Researcher: A lone tryptophan, in a proline-rich loop near the end of the target chain, marks this binding site. The target is a PRC-barrel domain-containing protein from a Caldilineaceae bacterium, and the design is a 94-residue minibinder.

Target sequence: MDGTTPQVATGRLMESGQLPLQADRTPLLVRRGMRLLTNDGSFVGFVAAVVTAVDTPAVTHLLLTRHCPHPQYQMVPVELIAVVTGLQIQLRVGQPVIDALPPWQNGGQ

Starting binder: SYLFEDEKIDEDFEEFVEQFDHRIVEENGFRIYILRSPVNPNRVLVIIFREGRVSIHVLTQEEGGIRARVLMSNEKNPSLARLKRLIREELLEQ

Folding the sequences together gives this model.
Amino acid sequence: MDGTTPQVATGRLMESGQLPLQADRTPLLVRRGMRLLTNDGSFVGFVAAVVTAVDTPAVTHLLLTRHCPHPQYQMVPVELIAVVTGLQIQLRVGQPVIDALPPWQNGGQ
Amino acid sequence: SYLFEDEKIDEDFEEFVEQFDHRIVEENGFRIYILRSPVNPNRVLVIIFREGRVSIHVLTQEEGGIRARVLMSNEKNPSLARLKRLIREELLEQ
Repeated sequence: MDGTTPQVATGRLMESGQLPLQADRTPLLVRRGMRLLTNDGSFVGFVAAVVTAVDTPAVTHLLLTRHCPHPQYQMVPVELIAVVTGLQIQLRVGQPVIDALPPWQNGGQ
Repeated sequence: SYLFEDEKIDEDFEEFVEQFDHRIVEENGFRIYILRSPVNPNRVLVIIFREGRVSIHVLTQEEGGIRARVLMSNEKNPSLARLKRLIREELLEQ
């Protein structure tokens, strides 16, 4: 299978990584196991992994795992993050945006 | 809120998006376009507009997992022509 050659890959699944930040701030870490909340505080799921781009060390996406009858994952762009506190990530958006994000199946297509 | 500084440019972008299988979601000052490639059904673009800034994410589901790439990140007021070219080229990539 030739579709996964390194020359075209631009992201890597990691257990943790740092959010893009302004130079005058302490780096914010996001990691597997953190809880994701909607803008109104409702729980949507956990961070299963983070995605970093090959050409930058910063996290670009969160891989969200949600409750469902089958394992399902979604890629959440970090632009949607409002705040990170402790083991929680609050998003700037709610269920309608989250539900619209494309699903992802890890290896088990 | 405006996607761009010019209402006529917003209408042009909406007409461009209509050429593709897409979804549009708005919430909290975000306007998000989710476009599916017509030539590669496993490739989706997530285009995020917020306060005059645009991000473009390319997600491709592959047998070994997902490939994620950032084509544009929070770029302030990109030209419509450049946006349409980048999006079209990526959506039509074999």

How do the two meet?

Modeller: Every structure and outcome here is a computed prediction, with nothing measured. The binder lays its strands across a largely nonpolar target surface that includes Met75, Leu80, Val93, Val97 and Trp104, with polar contacts at His61 and Glu79. Each round compares a swap with the parent, the best design so far.

Researcher: Binder Phe30, on the second strand, rests against target Leu80, Arg92 and Val93. What does F30Y do?

Modeller: Predicted affinity is about level, so Phe30 stays. Tyrosine keeps those contacts and adds a hydrogen bond to the backbone of target Glu79, which may only repay the cost of taking its hydroxyl out of water.

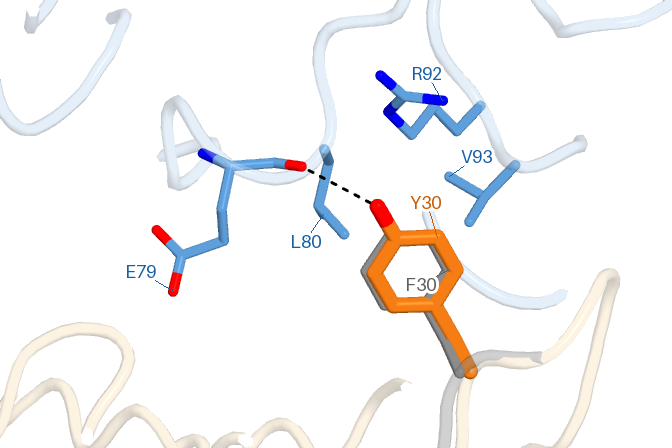
F30Y, with the old side chain in gray, the new one in orange, and target Glu79, Leu80, Arg92 and Val93 in blue. These views use one predicted model apiece and draw its polar contacts as dashes; only those that persist from model to model count as bonds in the text.

Researcher: On the binder's fourth strand, His57 hydrogen-bonds to target His61 and Glu79 and touches Pro77. And H57E?

Modeller: Predicted affinity falls sharply, and the swap is dropped. The variant has no reliable placement on the target. A likely cause is that glutamate cannot donate histidine's hydrogen bond and brings a negative charge toward target Glu79.

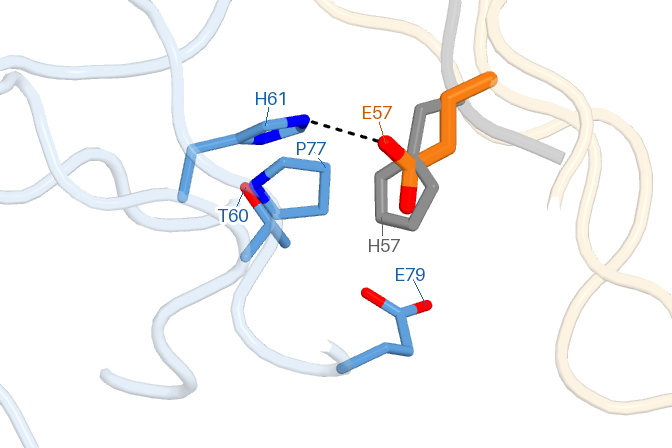
H57E beside target His61, Pro77 and Glu79.

Researcher: Binder Ser73, on the fifth strand, only grazes target Glu79. How does S73N fare?

Modeller: It comes out ahead in the prediction and becomes the parent. Asparagine makes no consistent target contact, and binder Arg69 loses its touch on target Thr10, so the contacts don't explain the gain.

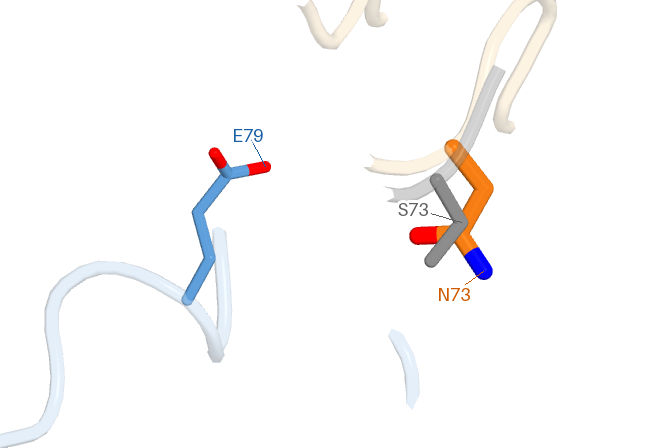
S73N near target Glu79.

Researcher: Leu71, on that same binder strand, has no regular contact with the target. What about L71V?

Modeller: Predicted affinity decreases greatly, so leucine remains. Valine also makes no lasting contact, while binder Val25 parts from target Pro96. An effect on the binder's own packing is possible, but the interface offers no direct explanation.

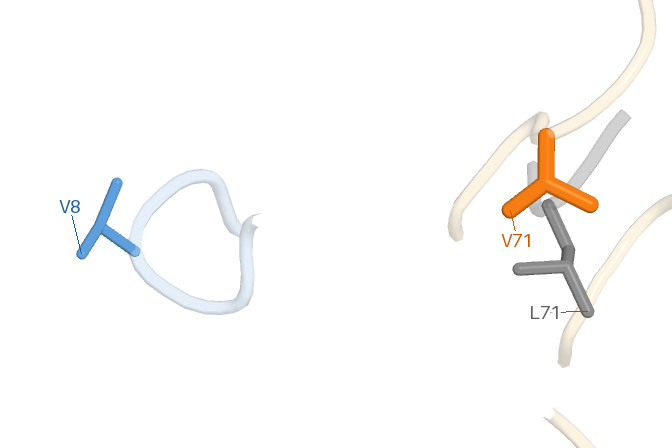
L71V with target Val8.

Researcher: Binder Ile34, on the second strand, lies against target Ala100. What happens with I34R?

Modeller: It lands far behind in the prediction and is discarded. Arginine hydrogen-bonds to the backbone of target Ala100 and meets Pro102, but the binder shifts. Among the rearranged contacts, binder Val25 leaves target Pro96 and binder Ile32 leaves target Val97. Accommodating a long, charged side chain seems to cost more than the new contacts return.

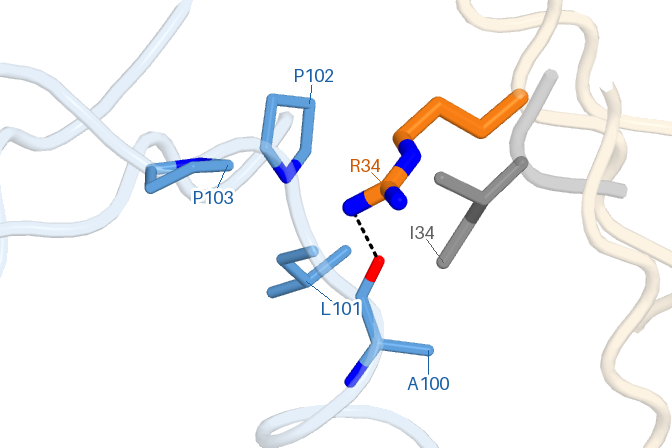
I34R alongside target Ala100, Leu101, Pro102 and Pro103.

Researcher: Arg23, on the binder's first strand, also leans on target Ala100. How does R23V compare?

Modeller: Predicted affinity falls, and the parent stands. Valine hardly reaches Ala100, though binder Glu27 gains packing against target Gly94. The shorter side chain may cover this edge less well in this parent.

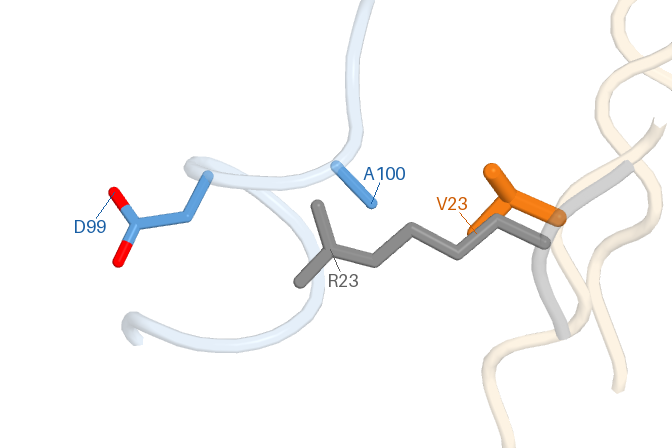
R23V near target Asp99 and Ala100.

Researcher: Back to binder Phe30, against target Leu80, Arg92 and Val93. What does F30W give?

Modeller: A decrease in predicted affinity, so phenylalanine is kept. Tryptophan touches the same residues, but binder Asn28 loses its hydrogen bond to the backbone of target Arg92. Since tyrosine is tolerated, the bulkier double ring may be disturbing the neighbouring binder loop.

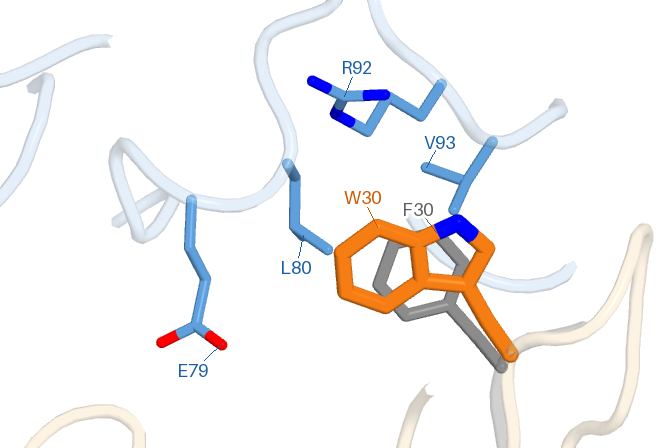
F30W among target Glu79, Leu80, Arg92 and Val93.

Researcher: With binder Arg23 still resting on target Ala100, what if R23E reverses its charge?

Modeller: Predicted affinity hardly moves, and arginine stays. Glutamate only brushes Ala100, so neither the positive charge nor that packing appears essential. Lost contact alone therefore cannot account for the valine result.

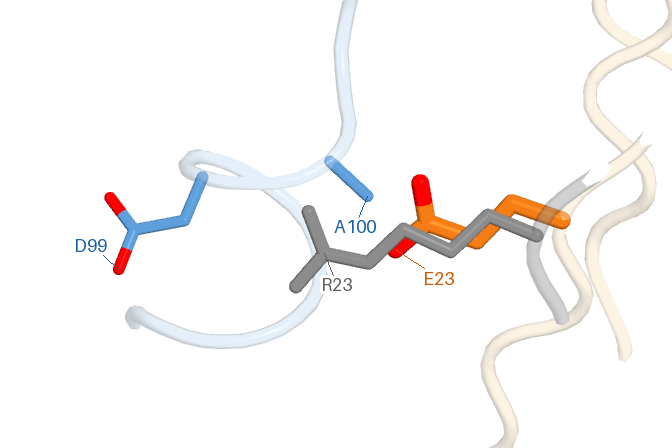
R23E near target Asp99 and Ala100.

Researcher: Binder Ile32, on the second strand, sits against target Val97. What comes of I32K?

Modeller: It comes out far behind in the prediction and is set aside. No dependable bound arrangement emerges. Lysine probably puts a charge into a greasy patch with nothing to balance it.

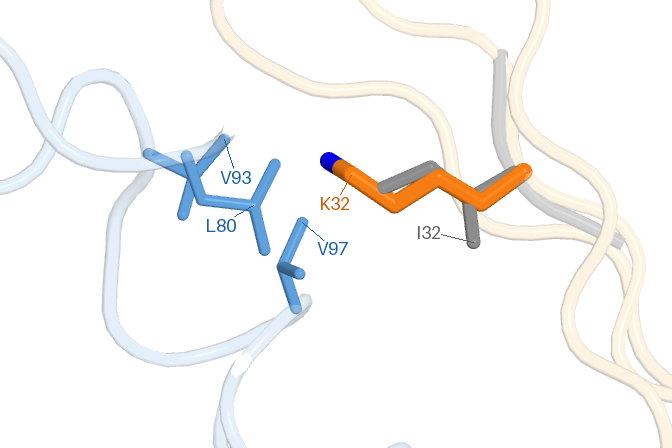
I32K, laid onto the parent's pose, with target Leu80, Val93 and Val97.

Researcher: Gln61, on the binder's fourth strand, touches target Trp104 and hydrogen-bonds to the backbone of target Gln105. And Q61R?

Modeller: Predicted affinity decreases, so glutamine is retained. Arginine still meets the tryptophan but lacks the hydrogen bond, suggesting that the shorter amide better suits the target's backbone here.

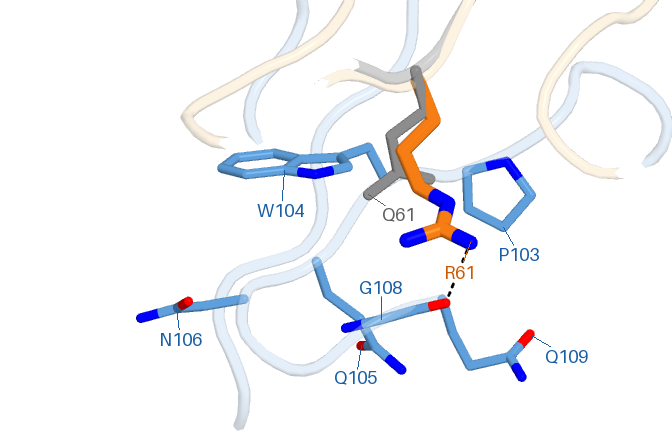
Q61R beside target Pro103, Trp104, Gln105 and Asn106.

Researcher: Glu89, in the binder's second helix, has no persistent target contact. How does E89L turn out?

Modeller: Predicted affinity falls steeply, and the swap is rejected. Leucine finds no regular partner either, and binder Val46 loses contact with target Leu101. Any effect is presumably indirect, and the contacts leave its size unexplained.

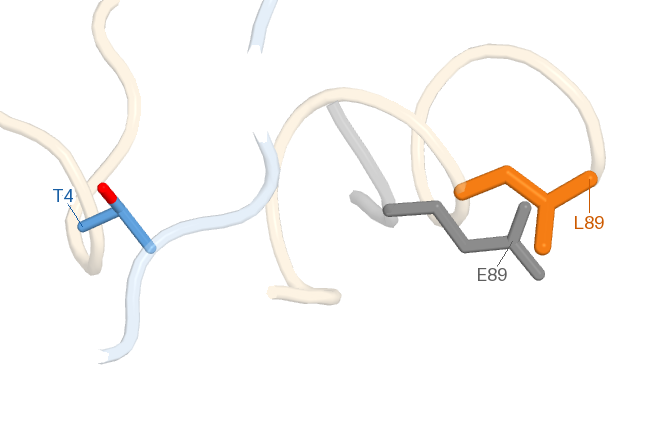
E89L with target Thr4.

Researcher: Binder Glu27, on the first strand, touches target Val93 and hydrogen-bonds to the backbone of target Gly94. What does E27D do?

Modeller: Predicted affinity rises, and the swap joins S73N in the parent. Aspartate keeps both interactions and adds target Val97, while binder Val25 now reaches target Ala100. The shorter side chain may let the strand settle closer while preserving the hydrogen bond.

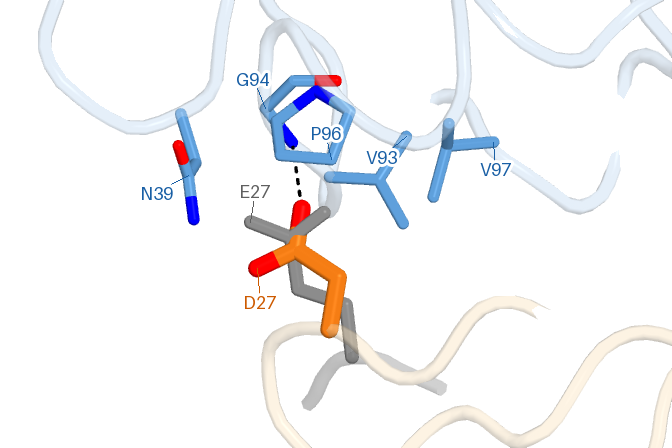
E27D with target Val93, Gly94, Pro96 and Val97.

Researcher: Leu59, on the binder's fourth strand, currently contacts target Met75 and Pro102. What about L59I?

Modeller: Predicted affinity increases, and isoleucine is carried forward. It keeps Met75 and gives up Pro102, which binder Val46 picks up. Side chains that branch next to the backbone tend to favor strands, so the benefit may lie partly in supporting the binder's sheet.

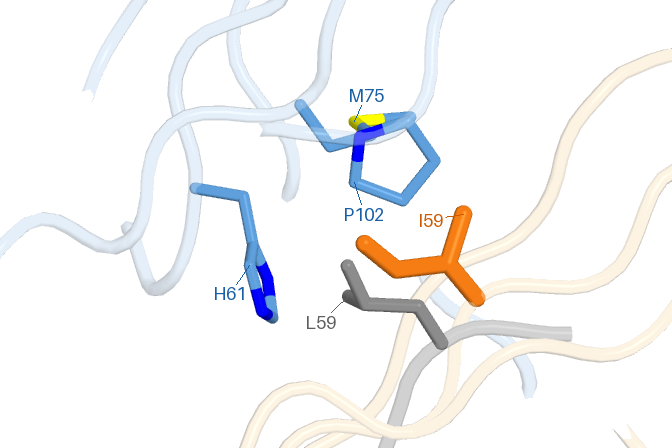
L59I among target His61, Met75 and Pro102.

Researcher: In this parent, binder Arg23 just skims target Asp99 and Ala100. How does R23V fare here?

Modeller: The two are about even in the prediction, and the parent is unchanged. Valine grazes Ala100, and binder Val46 loses target Pro102. With arginine already so lightly engaged, there may be less to lose than before.

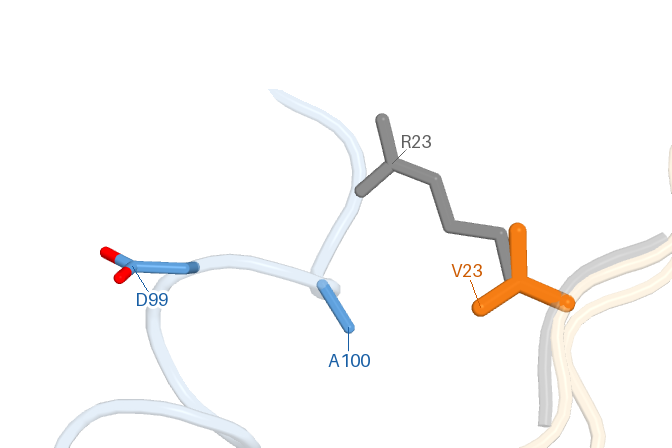
R23V in the updated parent, near target Asp99 and Ala100.

Researcher: Binder Val25, on the first strand, lies over target Pro96, Val97 and Ala100. What follows from V25L?

Modeller: It moves ahead in the prediction and is adopted. Leucine meets the same residues, and the contact with target Pro102 passes from binder Val46 to binder Ile59. The larger nonpolar side chain plausibly fills the space against this helical patch more fully.

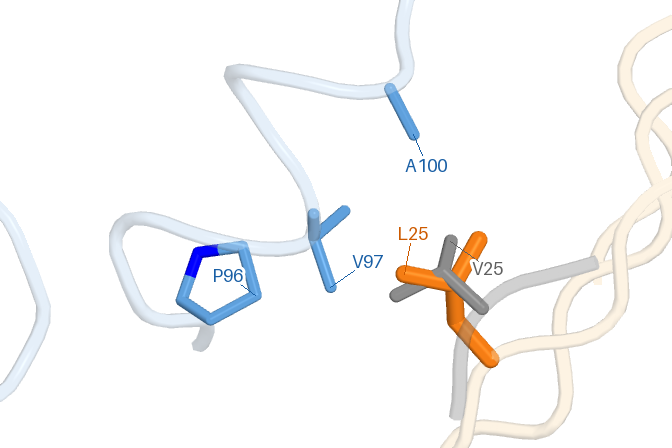
V25L against target Pro96, Val97 and Ala100.

Researcher: Binder Asp27 touches target Val93 and Val97 and hydrogen-bonds to the Gly94 backbone. What happens with D27L?

Modeller: There is a large fall in predicted affinity, so aspartate stays. Leucine retains only Val97, and binder Leu25, Phe30 and Ile48 lose target Pro96, Val93 and Glu79, respectively. Both acidic residues make the hydrogen bond that leucine cannot, so it likely helps position this part of the sheet.

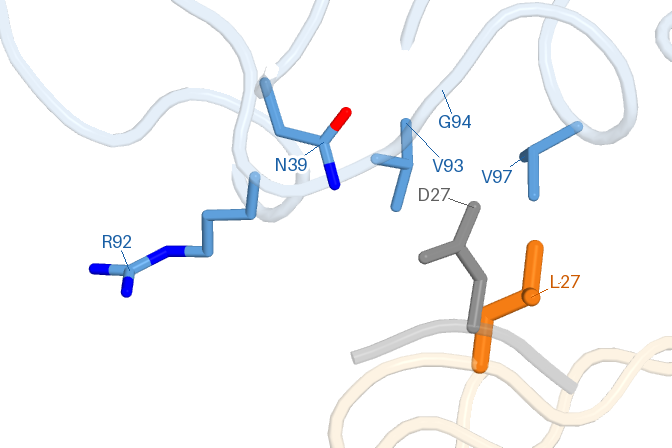
D27L with target Arg92, Val93, Gly94 and Val97.

Researcher: Ile66, on the binder's fifth strand, nestles against target Met75 and Trp104. And I66F?

Modeller: It comes out behind in the prediction and isn't kept. Phenylalanine holds Met75 and reaches target Leu63, Tyr73 and Pro103, but leaves Trp104, which binder Arg36 and Val44 now touch. Binder Gln61 also loses the hydrogen bond it makes in this parent to the backbone of target Pro103. The ring may displace that target loop, outweighing the added contacts.

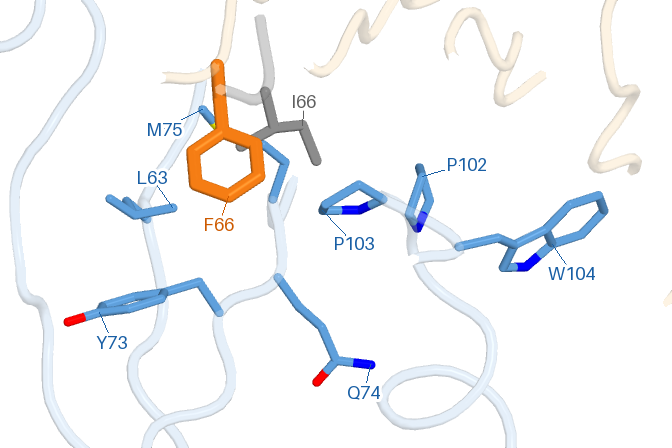
I66F among target Leu63, Tyr73, Met75, Pro103 and Trp104.

Researcher: Glu62, on the binder's fourth strand, hydrogen-bonds through its own backbone to target Trp104. What does E62M change?

Modeller: Predicted affinity holds about steady, and glutamate remains. Methionine makes only glancing contact with Trp104, without the hydrogen bond, which suggests that this bond contributes little overall.

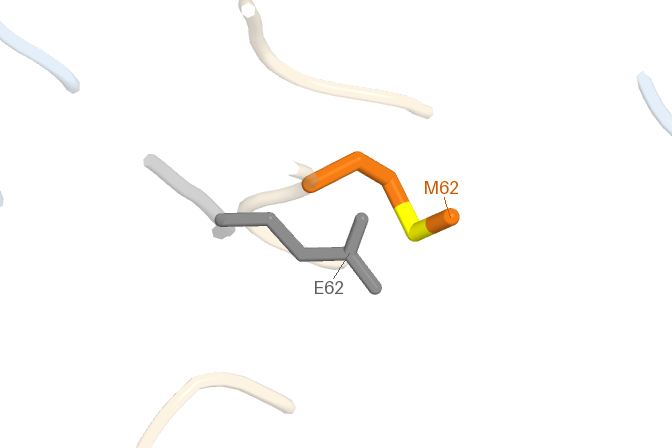
E62M, with no target residue close enough to be drawn.

Researcher: Which design is best overall?

Modeller: The one carrying S73N, E27D, L59I and V25L. Its predicted affinity is far above that of the start, and its interface is modelled with confidence.

Final binder: SYLFEDEKIDEDFEEFVEQFDHRILEDNGFRIYILRSPVNPNRVLVIIFREGRVSIHVITQEEGGIRARVLMNNEKNPSLARLKRLIREELLEQ

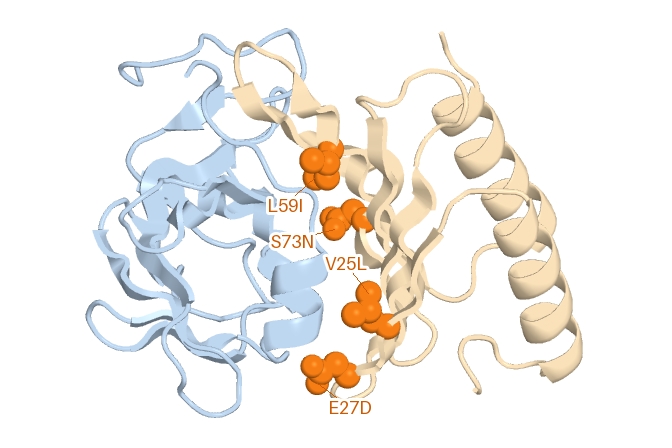
The whole final complex, with the target in pale blue, the binder in pale orange, and the side chains that differ from the start as orange spheres.

Researcher: What does this target want from a binder?

Modeller: The predictions favor a sheet of well-fitted nonpolar side chains. Binder Leu25, Ile32 and Ile34 cover the target's Pro96, Val97 and Ala100 patch. A single aromatic ring at binder position 30 suits target Leu80 and Val93, and isoleucines at binder positions 59 and 66 cover target Met75, with the latter reaching Trp104.

They also favor precisely placed polar groups: binder Asp27 at the backbone of target Gly94, binder His57 at target His61 and Glu79, and binder Gln61 along the backbone beside target Trp104. Binder position 62 tolerates methionine, while tolerance at 23 depends on the swap and the parent.

The changes they disfavor in the binder are long positive side chains at 32 or 34, an acid at 57, arginine at 61, a nonpolar residue at 27, and oversized rings at 30 or 66. They also prefer binder Leu71, Asn73 and Glu89, although none makes a consistent contact with the target.